# Recognising a hydrophobic patch on the Trm112p-like protein of Nosema

A surface that mixes hydrophobic side chains with exposed backbone poses a double problem: a binder must bury the former without stranding the polar groups of the latter. The Trm112p-like protein from Nosema presented such a site to a nanobody, with nonpolar helical residues lying beside a short strand.

Target sequence: MKPFLLGILKCKHCPFTSQLDLEVEEVKELDECFSLDVMKKEEIIRKIVKGFKINEFTEEDIKEYLERDNEKVSKLLFGTDVVKGRVTCMDCKVVYPIEDSILDTVDTK

Starting nanobody: QVQLQESGGGLVQAGGSLRLSCAASGTLSDVIYMGWYRQAPGKEREFVAAIFPGDIAVYADSVKGRFTISRDNAKNTVYLQMNSLKPEDTAVYYCAVDKSYYFPARGNAYWGQGTQVTVSS

The predicted pose of the binder on its target:
Amino acid sequence: MKPFLLGILKCKHCPFTSQLDLEVEEVKELDECFSLDVMKKEEIIRKIVKGFKINEFTEEDIKEYLERDNEKVSKLLFGTDVVKGRVTCMDCKVVYPIEDSILDTVDTK
Amino acid sequence: QVQLQESGGGLVQAGGSLRLSCAASGTLSDVIYMGWYRQAPGKEREFVAAIFPGDIAVYADSVKGRFTISRDNAKNTVYLQMNSLKPEDTAVYYCAVDKSYYFPARGNAYWGQGTQVTVSS
Repeated sequence: MKPFLLGILKCKHCPFTSQLDLEVEEVKELDECFSLDVMKKEEIIRKIVKGFKINEFTEEDIKEYLERDNEKVSKLLFGTDVVKGRVTCMDCKVVYPIEDSILDTVDTK
Repeated sequence: QVQLQESGGGLVQAGGSLRLSCAASGTLSDVIYMGWYRQAPGKEREFVAAIFPGDIAVYADSVKGRFTISRDNAKNTVYLQMNSLKPEDTAVYYCAVDKSYYFPARGNAYWGQGTQVTVSS
């Protein structure tokens, strides 16, 4: 699963947008490069940074990416693949597993 | 079951424009995203553009600034506006629908039959 998808994912059990937490067990680096074009780009990037609990990203890193390409943020969004891990809804505590790079949103618990 | 119908391909001179359309029908409630892929002769199928909920668009770097993906949710139709076309854009363009949180789409997505785009030098 590429991290930018965390900005799109919604909890199936919550009627409102929920805080999603990502726990990573295995990652793979990719050499793929893509460009994100969205009016809510800042909101999506901040959601991903918070979900990954990344403390090394500054407000200036985010601001630079919004104005022009920033290799650090672009590598986070598209240059990594979460091969194994889980996404937890912090409101209802449902867990969505990530196996073989695929987030499973089928209700399992 | 998803059915996809591409249209809008053709022959165009370099520097020209085309607009591709992809109409989707069938079971669409669990669709995660729709997108465009292309395959040139002797090459592997490659990602071009995708659109996600909230009108979030993703582009291959080779088409950024020249191509625009958009959608009409009422018609379940996705468009690809292709401007400043180059001979290197010559390919069969495929529409895809993906019901998984995996990007770019793989062979287990739903694929259209393709539409030929030919850009003459």

All structures and outcomes here came from computation, and none was confirmed by experiment. Residues are numbered sequentially along each chain, without an antibody numbering scheme. Each step was compared with the baseline, the best design up to that point.

## CDR3 and the target's N-terminus

The first step changed tyrosine 101 to serine, tyrosine 102 to phenylalanine and phenylalanine 103 to leucine, giving a far poorer predicted binder. Originally, the nanobody's Tyr101 had rested on the target's Leu9, Leu103 and Thr105, its Tyr102 on the target's Ser101, and its Phe103 on Lys2, Phe4 and Phe34. The variant could not be placed reliably. Lost aromatic surface was a plausible cause, though no change was isolated.

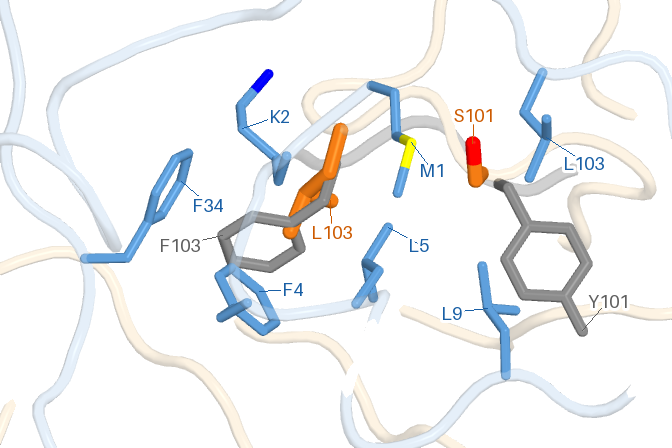
Tyrosine 101 to serine and phenylalanine 103 to leucine, with old side chains gray, new ones orange, and target residues including Phe4, Leu9 and Phe34 blue. In every panel, a dashed line is a polar contact in that particular model; only those that persist from model to model count as bonds in the text.

Changing isoleucine 56 to phenylalanine, tyrosine 101 to isoleucine and tyrosine 102 to threonine also made a much poorer predicted binder, with no dependable pose. The nanobody's Ile56 had touched the target's Ile8, Val38 and Ile44. Crowding there or the loss of the CDR3 rings might have been responsible.

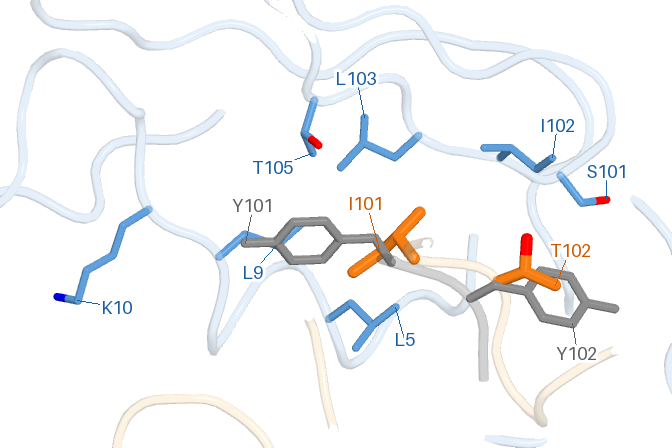
Tyrosine 101 to isoleucine and tyrosine 102 to threonine near the target's Leu9, Ser101 and Leu103.

Tyrosine 101 to tryptophan, made alone, produced a better predicted binder and became the baseline. The indole kept the tyrosine's partners and also reached the target's Leu5 and Ile8. Its broader face probably covered more of the nonpolar helix, outweighing the packing lost between the nanobody's Phe103 and the target's Lys2, and between its Pro104 and the target's Phe34.

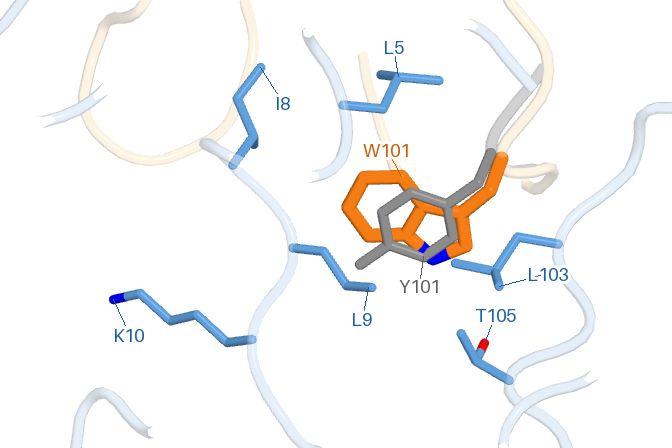
Tyrosine 101 to tryptophan among the target's Leu5, Ile8, Leu9, Leu103 and Thr105.

With phenylalanine 103 changed to glutamine, the nanobody was a far poorer predicted binder. The ring had lain against the target's Phe4 and Phe34 while its backbone hydrogen-bonded to Lys2. No trustworthy pose remained, suggesting that a polar amide suited these aromatic neighbours badly.

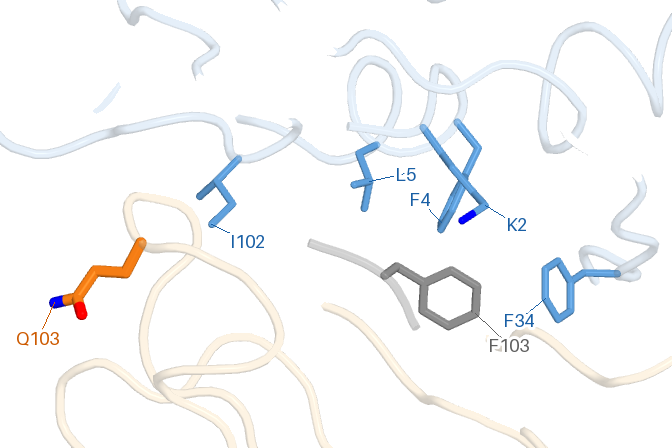
Phenylalanine 103 to glutamine, laid onto the earlier pose beside the target's Lys2, Phe4 and Phe34.

## The turn of CDR2

Glycine 54 to lysine yielded a poorer predicted binder. The glycine had made no steady contact, and the lysine only grazed the target's Lys10 and Thr17, although the nanobody's Pro104 regained the target's Phe34. Repulsion between the lysines, or the loss of glycine's backbone freedom, could have explained the cost.

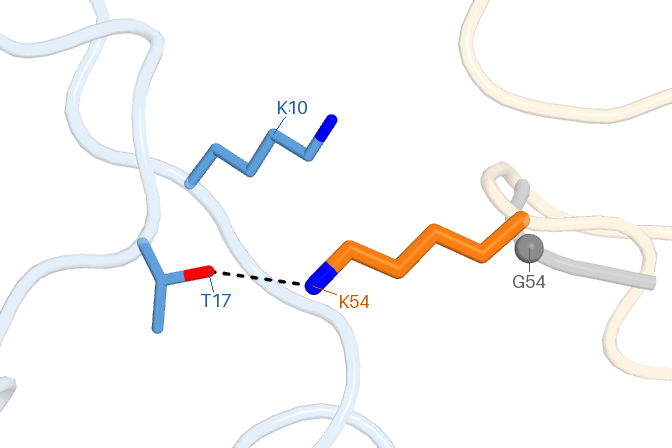
Glycine 54 to lysine near the target's Lys10 and Thr17.

A far poorer predicted binder followed from aspartate 55 to arginine, and its position on the target was uncertain. The aspartate had no persistent partner there, so contacts did not explain this result.

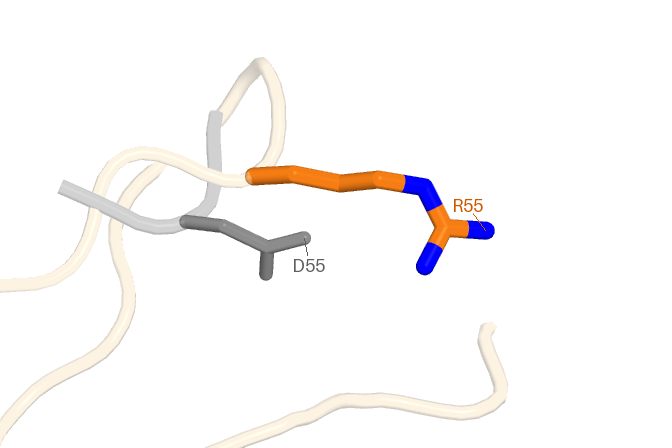
Aspartate 55 to arginine, with no target residue close enough to draw.

## The strand edge and neighbouring contacts

Together, valine 58 to isoleucine, tyrosine 59 to isoleucine and phenylalanine 103 to leucine left a comparable predicted binder, and the baseline stood. Ile58 added the target's Leu36 to valine's partners, Phe4, Phe34 and Phe78, while Ile59 kept the backbone hydrogen bond to Ser35. The nanobody's Leu103 held the target's Lys2 and Phe4 but lost Phe34, and its framework gained hydrogen bonds to the target's Cys33 and Ser35. Gains and losses may have cancelled, but leucine at 103 was tolerated in this setting.

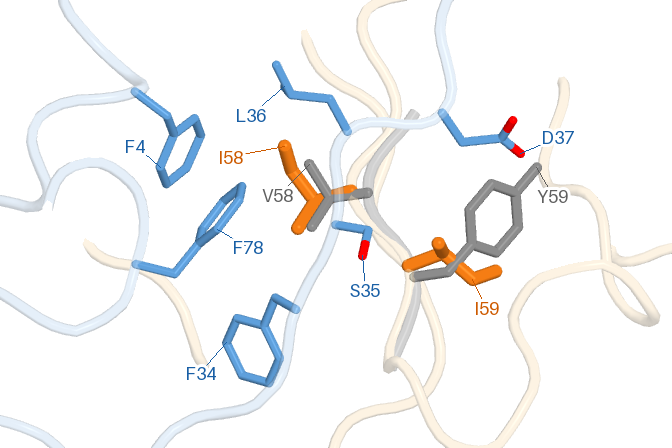
Valine 58 to isoleucine and tyrosine 59 to isoleucine against the target's Phe4, Phe34, Ser35, Leu36 and Phe78.

Tyrosine 59 to isoleucine on its own made neither a better nor a poorer predicted binder. The backbone bond to the target's Ser35 survived, and the side chain's packing on Asp37 vanished while neighbouring contacts appeared. The ring seemed dispensable.

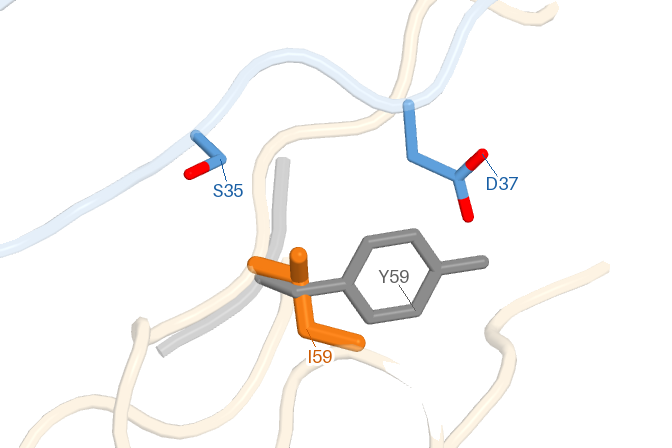
Tyrosine 59 to isoleucine beside the target's Ser35 and Asp37.

Tyrosine 59 to phenylalanine likewise gave a similar predicted binder. The new residue merely brushed the target's Asp37, and even the bond to Ser35 was no longer evident. The contacts did not reveal why this cost so little.

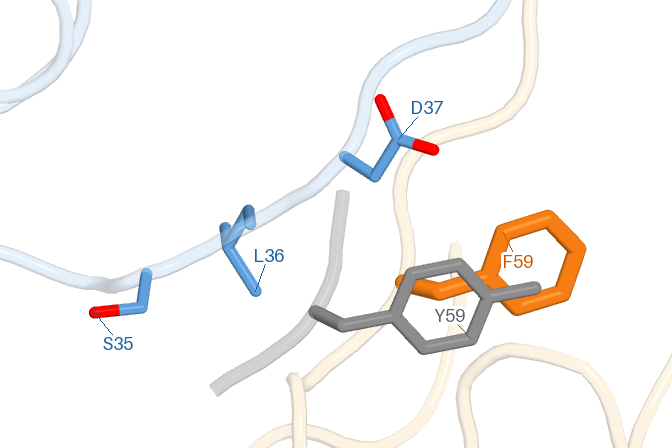
Tyrosine 59 to phenylalanine along the target's Ser35, Leu36 and Asp37.

Combining alanine 57 to leucine, tryptophan 101 to proline and proline 104 to leucine made a much poorer predicted binder, without a credible pose. Ala57 had paired with the backbone of the target's Asp37, and Pro104 had made only glancing contact. Removal of the well-packed indole was the likeliest cause, though the changes were not separated.

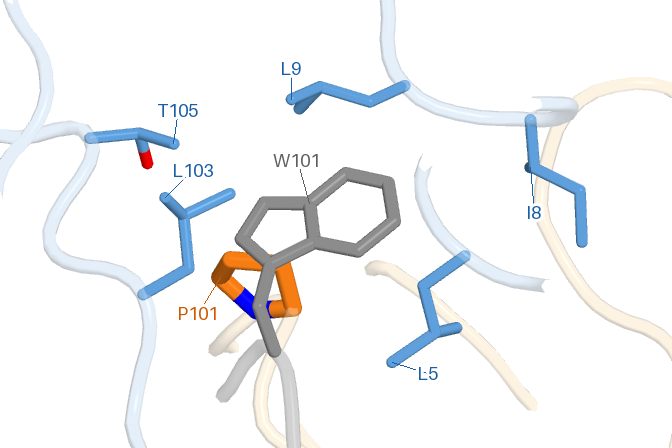
Tryptophan 101 to proline, laid onto the earlier pose near the target's Leu5, Ile8, Leu9, Leu103 and Thr105.

After alanine 57 to serine, the design was about as good a predicted binder as the baseline. The backbone bond to the target's Asp37 persisted, and the hydroxyl found no new partner.

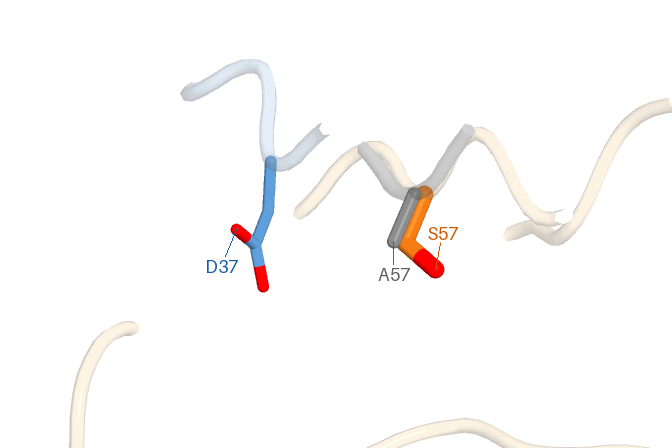
Alanine 57 to serine beside the target's Asp37.

Alanine 57 to asparagine gave an essentially equivalent predicted binder too. As with serine, the bond to the target's Asp37 held and the nanobody's Pro104 returned to the target's Phe34. Because that bond used main-chain atoms, it could presumably accommodate varied side chains.

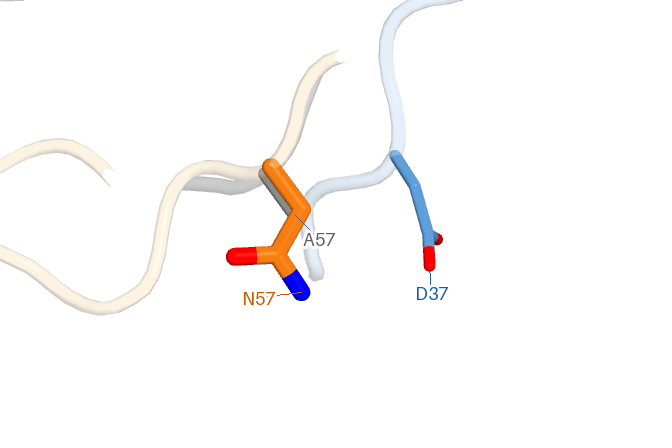
Alanine 57 to asparagine beside the target's Asp37.

## CDR2 across the helices and strand

Phenylalanine 52 to tryptophan resulted in a far poorer predicted binder. The phenyl ring had sat against the target's Phe4, Leu5 and Ile8, whereas the variant found no reliable placement. This space was probably too tight for an indole.

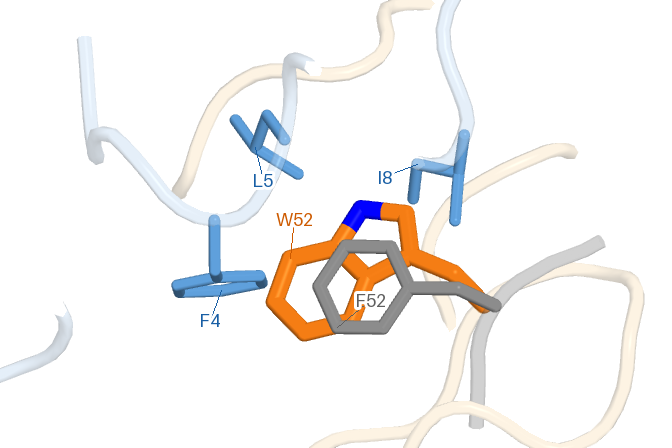
Phenylalanine 52 to tryptophan against the target's Phe4, Leu5 and Ile8.

Serine 29 to phenylalanine, isoleucine 56 to leucine and alanine 57 to arginine jointly made a better predicted binder, and all were carried forward. Position 29 remained without steady contact. Leu56 kept the target's Ile8 and Val38, gave up Ile44 and gained Phe4 and Leu36. Arg57 retained the backbone bond and added packing on the target's Asp37, whose charge it complemented. Either CDR2 change could have helped, but neither was tested alone.

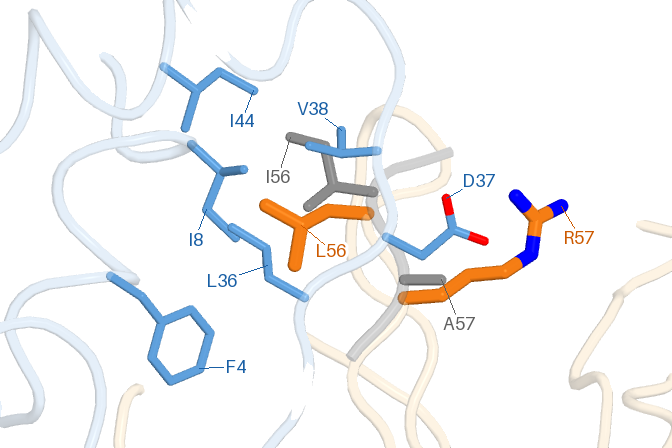
Isoleucine 56 to leucine and alanine 57 to arginine near the target's Phe4, Ile8, Leu36, Asp37 and Val38.

Arginine 57 to lysine made a predicted binder of much the same quality, so arginine stayed. Lysine preserved both the bond and the packing at the target's Asp37, suggesting that either long, basic side chain would serve.

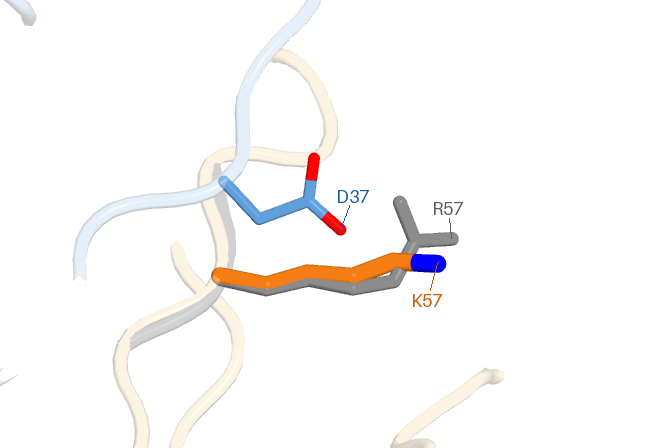
Arginine 57 to lysine beside the target's Asp37.

A better predicted binder came from valine 58 to leucine, which joined the baseline. Leucine kept the target's Phe4 and Phe78 and exchanged Phe34 for Leu36, while the nanobody's Asp61 lost its packing on the target's Cys33. Isoleucine had also reached Leu36, with no net gain in its combination, so leucine's shape may have mattered more than that contact alone.

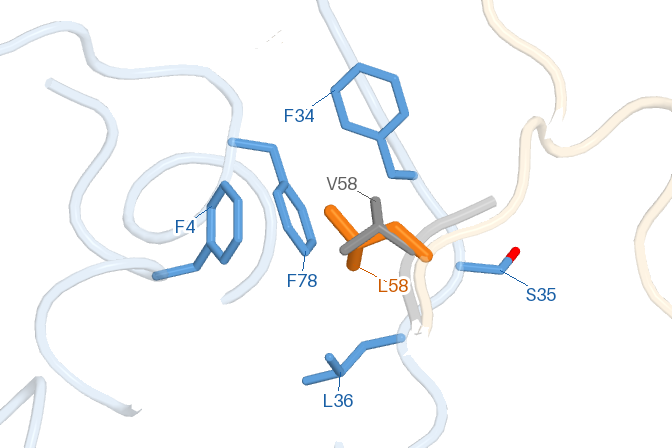
Valine 58 to leucine among the target's Phe4, Phe34, Leu36 and Phe78.

Aspartate 55 to arginine, repeated on this baseline, again gave a far poorer predicted binder with an unresolved pose. The aspartate had only skimmed the target's Asp37 and Val38. It may have supported the loop's shape, but the contacts offered no explanation.

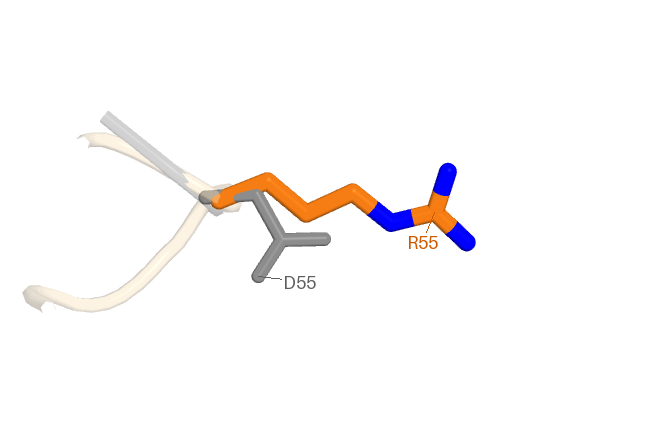
Aspartate 55 to arginine, shown without target residues because none lay close enough.

Changing leucine 58 to phenylalanine, tyrosine 59 to lysine and phenylalanine 103 to tyrosine produced a much poorer predicted binder that could not be positioned with confidence. The baseline residues at 58 and 103 had both packed on the target's Phe4, with 59 bonded to Ser35. Extra bulk or polarity around Phe4 was a possible cause, but no single change could be blamed.

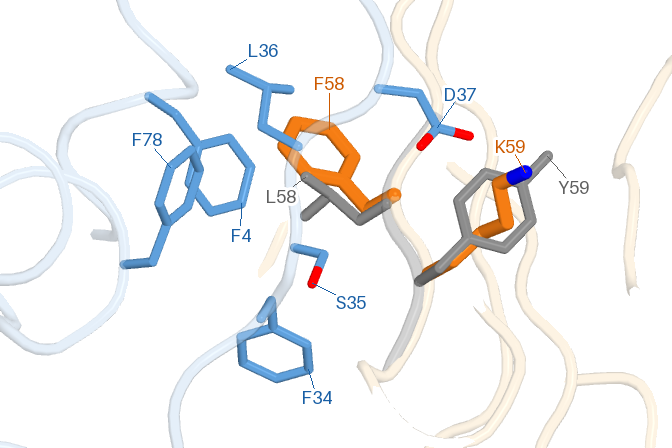
Leucine 58 to phenylalanine and tyrosine 59 to lysine near the target's Phe4, Ser35, Leu36 and Phe78.

## The interface as a whole

The best design carried Phe29, Leu56, Arg57, Leu58 and Trp101. It was a far better predicted binder than the starting nanobody, with a confidently modelled interface in which Trp101 also hydrogen-bonded to the target's Thr105.

Final nanobody: QVQLQESGGGLVQAGGSLRLSCAASGTLFDVIYMGWYRQAPGKEREFVAAIFPGDLRLYADSVKGRFTISRDNAKNTVYLQMNSLKPEDTAVYYCAVDKSWYFPARGNAYWGQGTQVTVSS

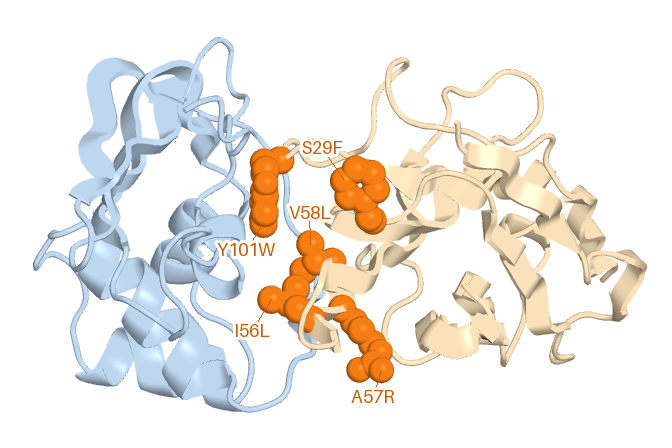
The final complex, with the target pale blue, the nanobody pale orange and the side chains that differ from the start as orange spheres.

The predictions favored closely fitted hydrophobic side chains around the target's Phe4: phenylalanine at nanobody position 52, leucine at 58, a nonpolar residue at 103 and, less certainly, leucine at 56. They favored tryptophan at 101 to span the target's Leu5, Ile8, Leu9 and Leu103. Positions 57 and 59 met the target's strand through their backbones and accepted several side chains, with arginine or lysine at 57 suiting Asp37.

The predictions disfavored tryptophan at 52, glutamine at 103, lysine at 54 and arginine at 55. Every combination that removed the aromatic ring at 101 also fared badly. This target appeared to reward nonpolar surface where it fitted, alongside a paired strand edge and an unaltered Gly54 and Asp55 in the nanobody's CDR2.